Mutating a minibinder against a Bacillales DJ-1/PfpI domain protein

A lone tryptophan sat near the C terminus of the target, a DJ-1/PfpI domain-containing protein from Bacillales. A 93-residue minibinder was mutated against this protein, each mutant being built on and compared with the working design, the best one so far. All structures and binding changes came from computer prediction, not laboratory measurement.

Target sequence: MESKVALIASISSSPYLLAKAGVLKGKKYTVGLTEQARETLGIFEREHYSDNLVVQDGKLITATGSGFIQFGTLIGKALNLSFDERWYQG

Starting binder: SLPPSLAVFIRYNLKTGRRIVLAFRRDRSTVTVRVEQDGDVVRFRIDVDGREPLLIVDPRAEPAAIRRDGVHALVGVDDDGNIHLTVLFERPQ

A model of the two together, with the target as the first chain:
Amino acid sequence: MESKVALIASISSSPYLLAKAGVLKGKKYTVGLTEQARETLGIFEREHYSDNLVVQDGKLITATGSGFIQFGTLIGKALNLSFDERWYQG
Amino acid sequence: SLPPSLAVFIRYNLKTGRRIVLAFRRDRSTVTVRVEQDGDVVRFRIDVDGREPLLIVDPRAEPAAIRRDGVHALVGVDDDGNIHLTVLFERPQ
Repeated sequence: MESKVALIASISSSPYLLAKAGVLKGKKYTVGLTEQARETLGIFEREHYSDNLVVQDGKLITATGSGFIQFGTLIGKALNLSFDERWYQG
Repeated sequence: SLPPSLAVFIRYNLKTGRRIVLAFRRDRSTVTVRVEQDGDVVRFRIDVDGREPLLIVDPRAEPAAIRRDGVHALVGVDDDGNIHLTVLFERPQ
């Protein structure tokens, strides 16, 4: 069910949580899991999986870990926040 | 709730200890990320203008969502041993 949430975003293995909650039903998505893992878990819709770094379907943004920068940039823009492109090593 | 005032994205590599931090902010908030790794468990302290949420991550556990007063975090792990944190800070009143 689509809510009034402006944006739903998930990266790497965490789109699994969205699938469990039914949020991915009928939506294009990606997830940082192998095809075997997706099939074994049994809650992902095979026909809507997209093998891209970042996938957006309306208010839903999902990404693999390799899409980290693109994902973060897209979310920051969607939230209308100023970018801080500084990189630092703790 | 109010729209986030700050989004922090952290990628931390369990094998090398390297981290990359992306911060997107509405104002000039100062963001400091401290990481302590104890075996497979990693503690992230994210200091934002005097608030310092502690996020404890076990990369072998199921992906998790963490929701606390004004902070929403989502944890994922990839096959290369990277922990990915997405941390959203709600706009202060």

The starting binder had no reliably modelled position on the target, so Val75, in its seventh strand, had no assignable contacts. Introduced there, V75K was a neutral change for predicted binding. Trading a hydrophobic side chain for a charged one left the placement unresolved, and the mutation was dropped.

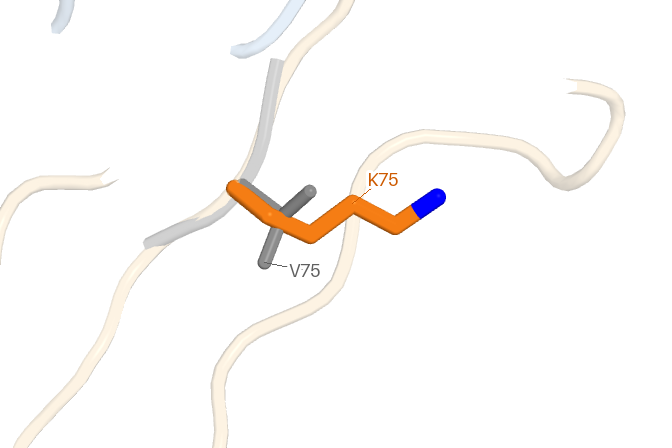
V75K, with the old side chain gray and the new one orange; target residues, blue in close-ups, were too distant to draw. These views use one predicted model apiece and draw its polar contacts as dashes; a bond that most other predictions lack is treated as absent in the text.

S5P replaced a serine in the binder's first strand, also without defined partners. I'd call it a loser for predicted binding. The complex remained uncertain, though proline, which lacks a backbone amide hydrogen, may have suited the strand poorly.

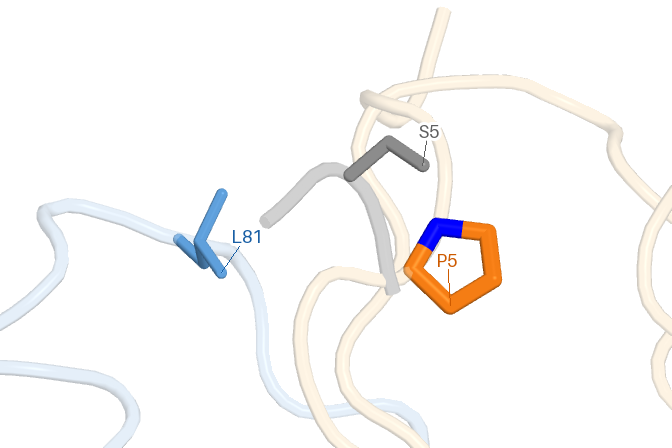
S5P beside target Leu81.

A23V enlarged an alanine in the second strand of the still unplaced binder. After this mutation, the binder was predicted to hold on far more tightly than the working design. Val23 lay against target Asp84, and their backbones shared a hydrogen bond. Valine favors extended conformations and may have steadied the strand for this pairing. The mutant became the working design.

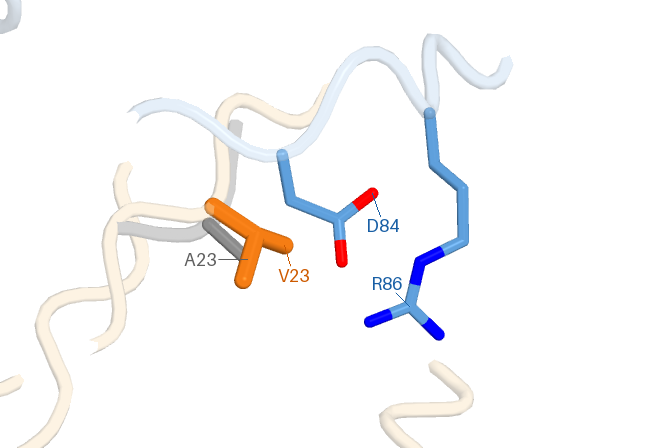
A23V with target Asp84 and Arg86.

A7F/R18Y/I20Y/R26Q came next. Binder Ala7 had grazed target Leu81, Arg18 had lacked a steady partner, Ile20 had rested on target Phe68, and Arg26 had touched target Leu81 while hydrogen bonding to the Leu79 backbone. The prediction marked this as probably a much worse binder. It no longer docked convincingly, and no single mutation could be blamed.

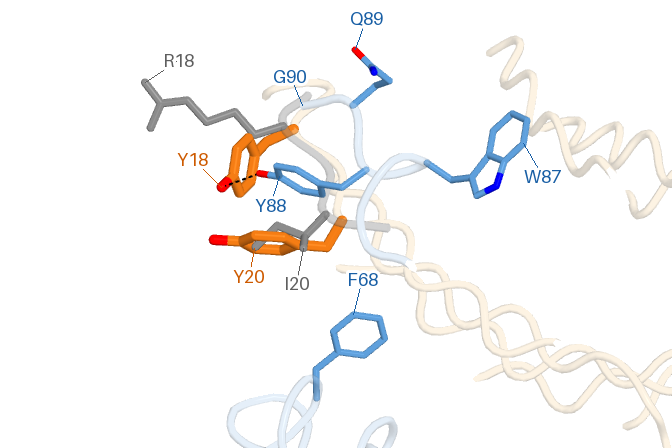
I20Y and R18Y with target Phe68, Trp87 and Tyr88.

H84F altered the binder's eighth strand, where histidine met target Ile11, Ser12, Gly65 and Phe68. Predicted binding under H84F was improved. Phenylalanine kept the same neighbors, and its nonpolar ring probably suited them better. Nearby, binder Val77 gained a backbone hydrogen bond with target Ser13, while binder Asp78 lost one to target Ser12. H84F was carried forward.

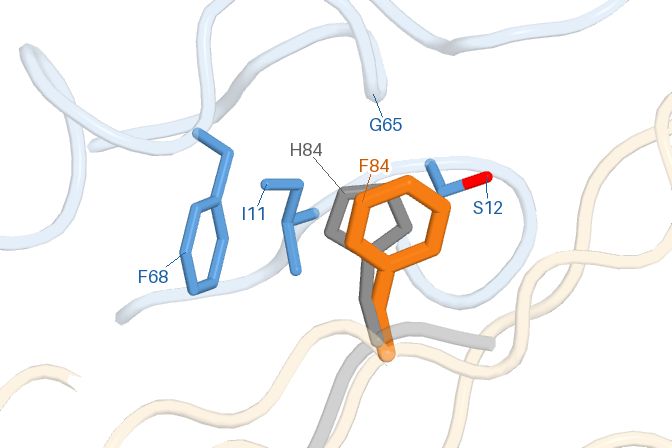
H84F with target Ile11, Ser12, Gly65 and Phe68.

S5Y returned to binder Ser5, which now brushed target Leu81. In this binder, it was a setback for predicted binding. Tyrosine made only the same faint contact, so the interface offered no explanation. Serine stayed, having outperformed both replacements.

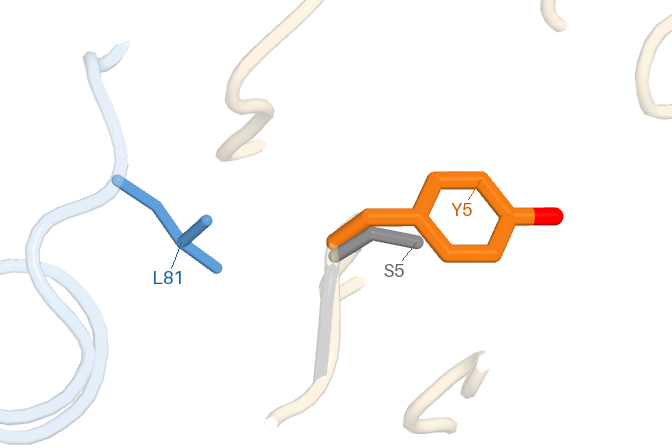
S5Y beside target Leu81.

F24L changed a second-strand phenylalanine that nestled among target Gly72, Thr73, Gly76, Leu81, Ser82 and Phe83. I'd call this a heavy loser for predicted binding. The binder no longer found a dependable placement. Glycines leave a helix face open to a broad, flat ring, and leucine probably could not cover that surface.

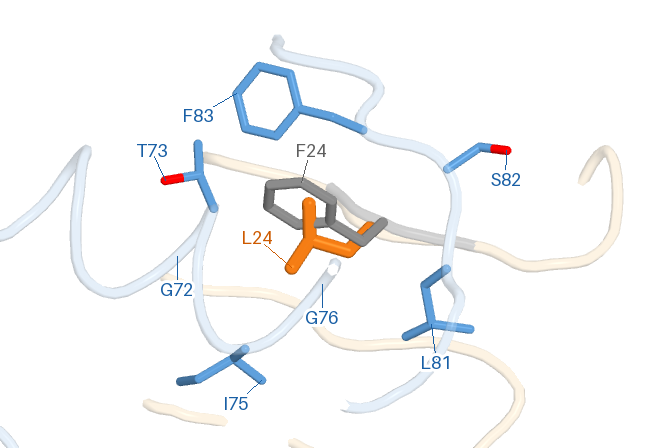
F24L with target Gly72, Thr73, Gly76, Leu81 and Phe83.

A64P put proline in the binder's sixth strand, where alanine had skimmed target Leu17. Afterward, the modelled hold was far looser than the working design's. Pro64 had no steady target contact, although binder Arg19 now reached target Gly90. A distorted strand seemed a likelier cause than losing so light a touch.

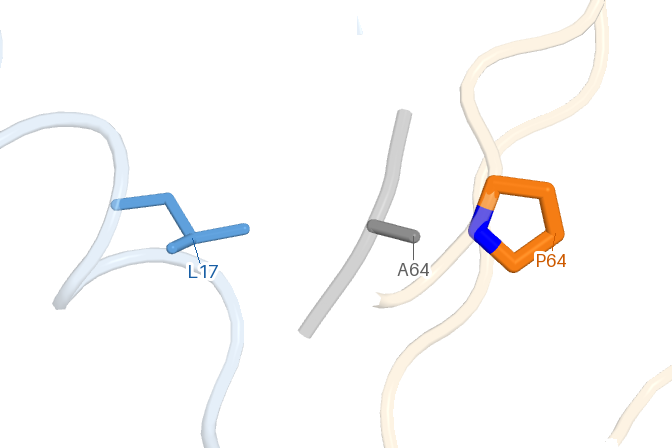
A64P beside target Leu17.

In V21I/T32S/G70R/L74T, binder Val21 had grazed target Trp87 and Tyr88, and binder Leu74 had leaned on target Ser10 and Ser14; the other two residues had no regular partners. This mutant was computed to be probably a better binder. Ile21 settled against target Trp87, Ser32 brushed that ring, Arg70 stayed unengaged, and Thr74 only skimmed target Ala9 and Ser14. Fuller tryptophan packing or less bulk at position 74 may have helped, but neither was isolated. All four mutations were kept.

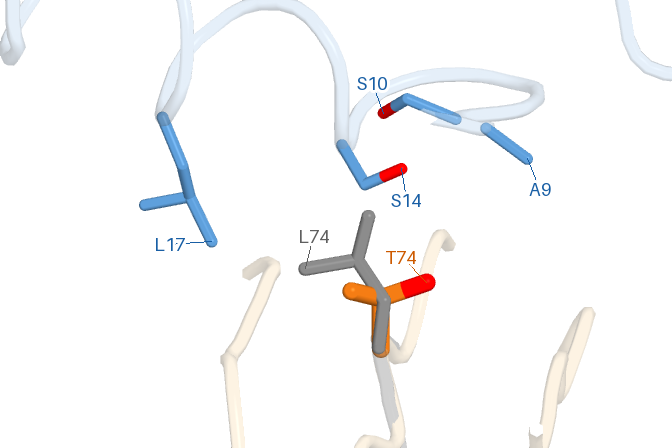
L74T with target Ala9, Ser10, Ser14 and Leu17.

I20V shortened a second-strand side chain lying against target Phe68 and Tyr88. Predicted binding was preserved. Valine reached both rings, suggesting that the extra carbon was dispensable, but the working design retained isoleucine.

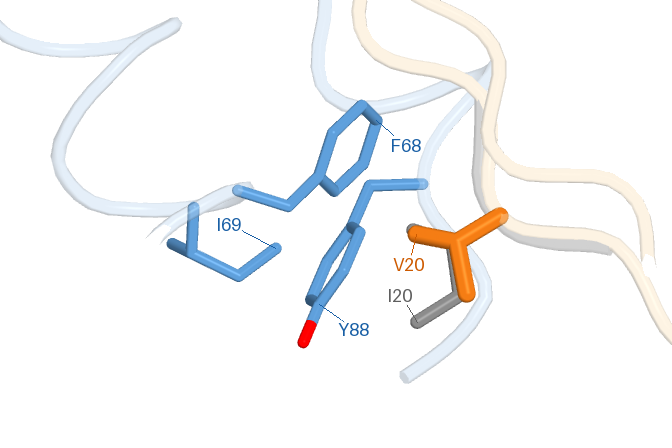
I20V with target Phe68, Ile69 and Tyr88.

F84A removed the binder's ring from among target Ile11, Ser12, Gly65 and Phe68. The mutation was a setback for computed binding. Alanine kept only light contact with Ile11 and Ser12. Binder Arg11 and Asp78 gained hydrogen bonds to target Gly65 and Ser12, respectively, while binder Val77 lost its bond to Ser12 and binder Leu22 left target Ile69. Together with H84F, this suggested that the patch favored a large, nonpolar side chain.

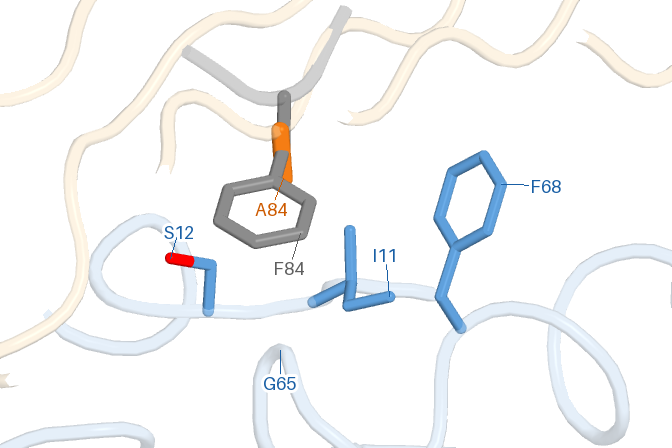
F84A with target Ile11, Ser12, Gly65 and Phe68.

P3N/L14V/P59A/A61G changed three loop residues and a fifth-strand proline in the binder, none consistently touching the target. I'd call the set a winner for predicted binding. The replacements made no lasting contacts either, but binder Val31 gained a backbone hydrogen bond to target Trp87. The benefit was presumably indirect and could not be assigned to one mutation. All four entered the working design.

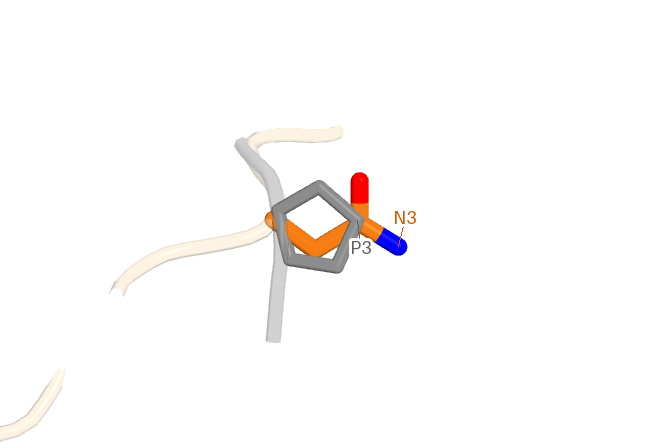
P3N, with no target residue close enough to draw.

T74I replaced the seventh-strand threonine that skimmed target Ala9 and Ser14. With it, the binder was expected to hold on more loosely than the working design. Isoleucine pressed against target Ser14 and Leu17, so closer contact was no guarantee of improvement. As leucine had earlier been removed in a successful mutant, this spot may have preferred something small or polar.

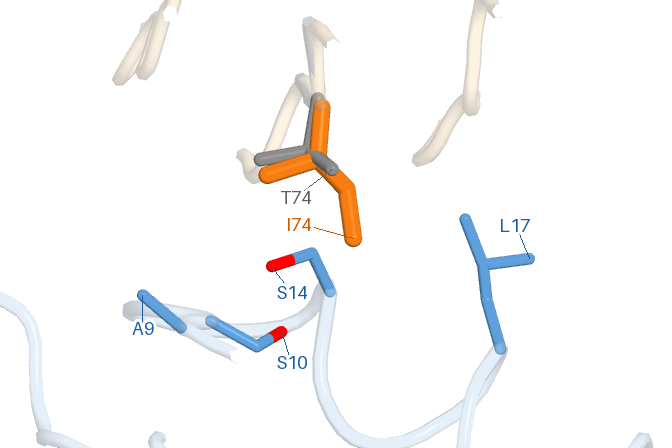
T74I with target Ala9, Ser10, Ser14 and Leu17.

P4I exchanged a binder loop proline resting on target Leu79. By prediction, it was probably a neutral change. Isoleucine met the same leucine, apparently an adequate substitute, although binder Val31 lost its hydrogen bond to target Trp87. Proline was retained.

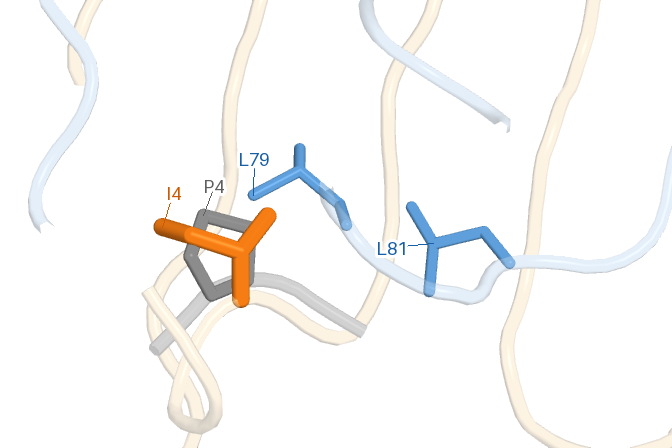
P4I with target Leu79 and Leu81.

L6D/I21Y/F24L/V77L altered four binder strand residues. Leu6 had brushed target Leu81, Ile21 had lain on target Trp87, Phe24 had covered the patch around target Gly72 and Gly76, and Val77 had made backbone hydrogen bonds to target Ser12 and Ser13. Predicted binding was severely impaired. Asp6 and Leu77 preserved their predecessors' contacts, but Tyr21 merely grazed target Trp87 and Tyr88, and Leu24 reached only target Leu81 and Phe83. Binder Leu22 also left target Phe83, and binder Val31 lost its bond to Trp87. F24L had been damaging alone and was a plausible contributor.

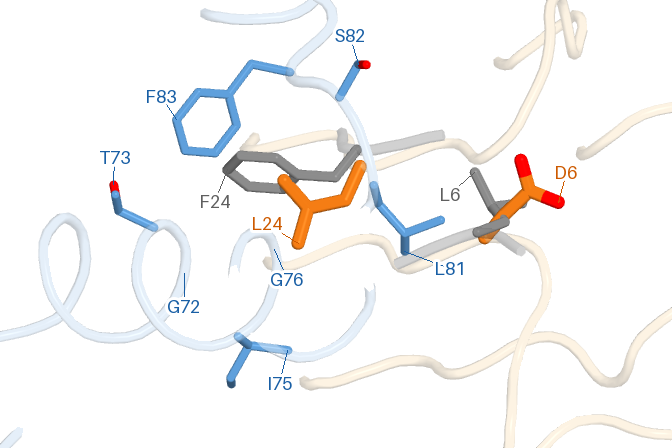
F24L and L6D with target Gly72, Gly76, Leu81 and Phe83.

Before P4E/L22K/R25I/R26K, binder Pro4 and Arg26 touched target Leu79 and Leu81, respectively, and binder Leu22 sat among target Phe68, Ile69, Phe83 and Tyr88. Binder Arg25 paired backbones with target Ser82 and formed a salt bridge with target Asp84, despite lying near the target's like-charged Arg86. These mutations were a major setback for predicted binding. Glu4 and Ile25 disengaged, Lys26 stayed on target Leu81, and Lys22 turned to target Glu85 and Trp87. Binder Val23 lost target Asp84, while binder Arg19 and Ile21 paired backbones with target Gly90 and Tyr88. The strand appeared to have slipped, perhaps to avoid burying lysine's charge, though that mutation was never tested alone.

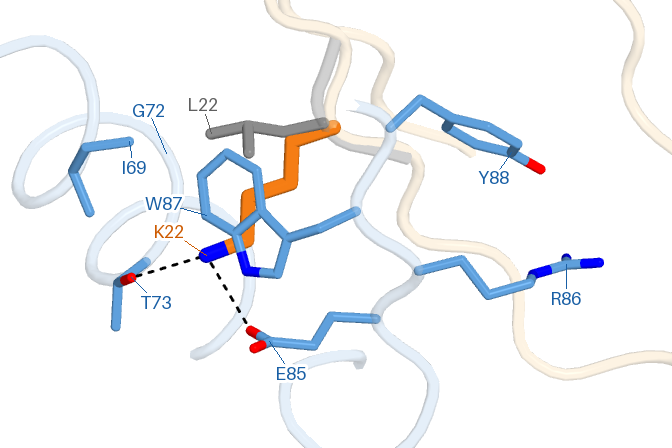
L22K with target Ile69, Glu85, Trp87 and Tyr88.

The best design overall carried P3N/L14V/V21I/A23V/T32S/P59A/A61G/G70R/L74T/H84F. It had a confidently modelled interface and was predicted to bind far better than the starting binder.

Final binder: SLNPSLAVFIRYNVKTGRRIILVFRRDRSTVSVRVEQDGDVVRFRIDVDGREPLLIVDARGEPAAIRRDRVHATVGVDDDGNIFLTVLFERPQ

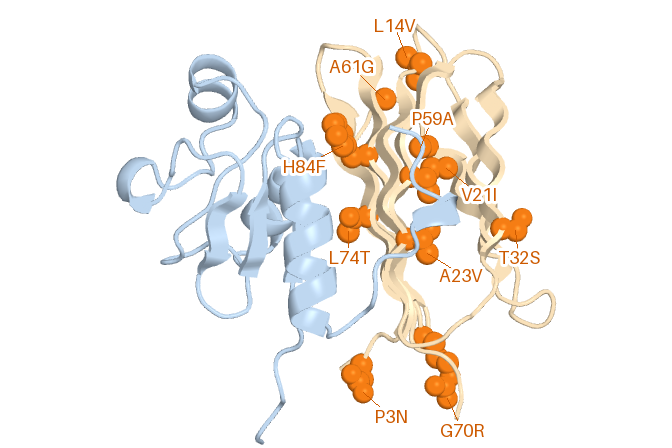
The final complex, with the target pale blue, the binder pale orange and side chains that differ from the start as orange spheres.

The predictions favored a binder whose second strand paired with the target backbone at Ser82 and Asp84, through binder Arg25 and a strand-friendly Val23. Along that strand, they favored an aromatic Phe24 over target Gly72 and Gly76, aliphatic residues at 20 and 22 against target Phe68 and Tyr88, and Ile21 against target Trp87. Binder Phe9, never varied, extended the hydrophobic surface. A second anchor came from binder Phe84 near target Ile11 and Phe68, beside backbone hydrogen bonds from binder Val77.

The predictions disfavored shrinking binder Phe24 or Phe84, proline at strand positions 5 or 64, tyrosine at 5, and isoleucine in place of Thr74. A charge at 22 and tyrosine at 20 or 21 also looked risky, though these were seen only alongside other mutations.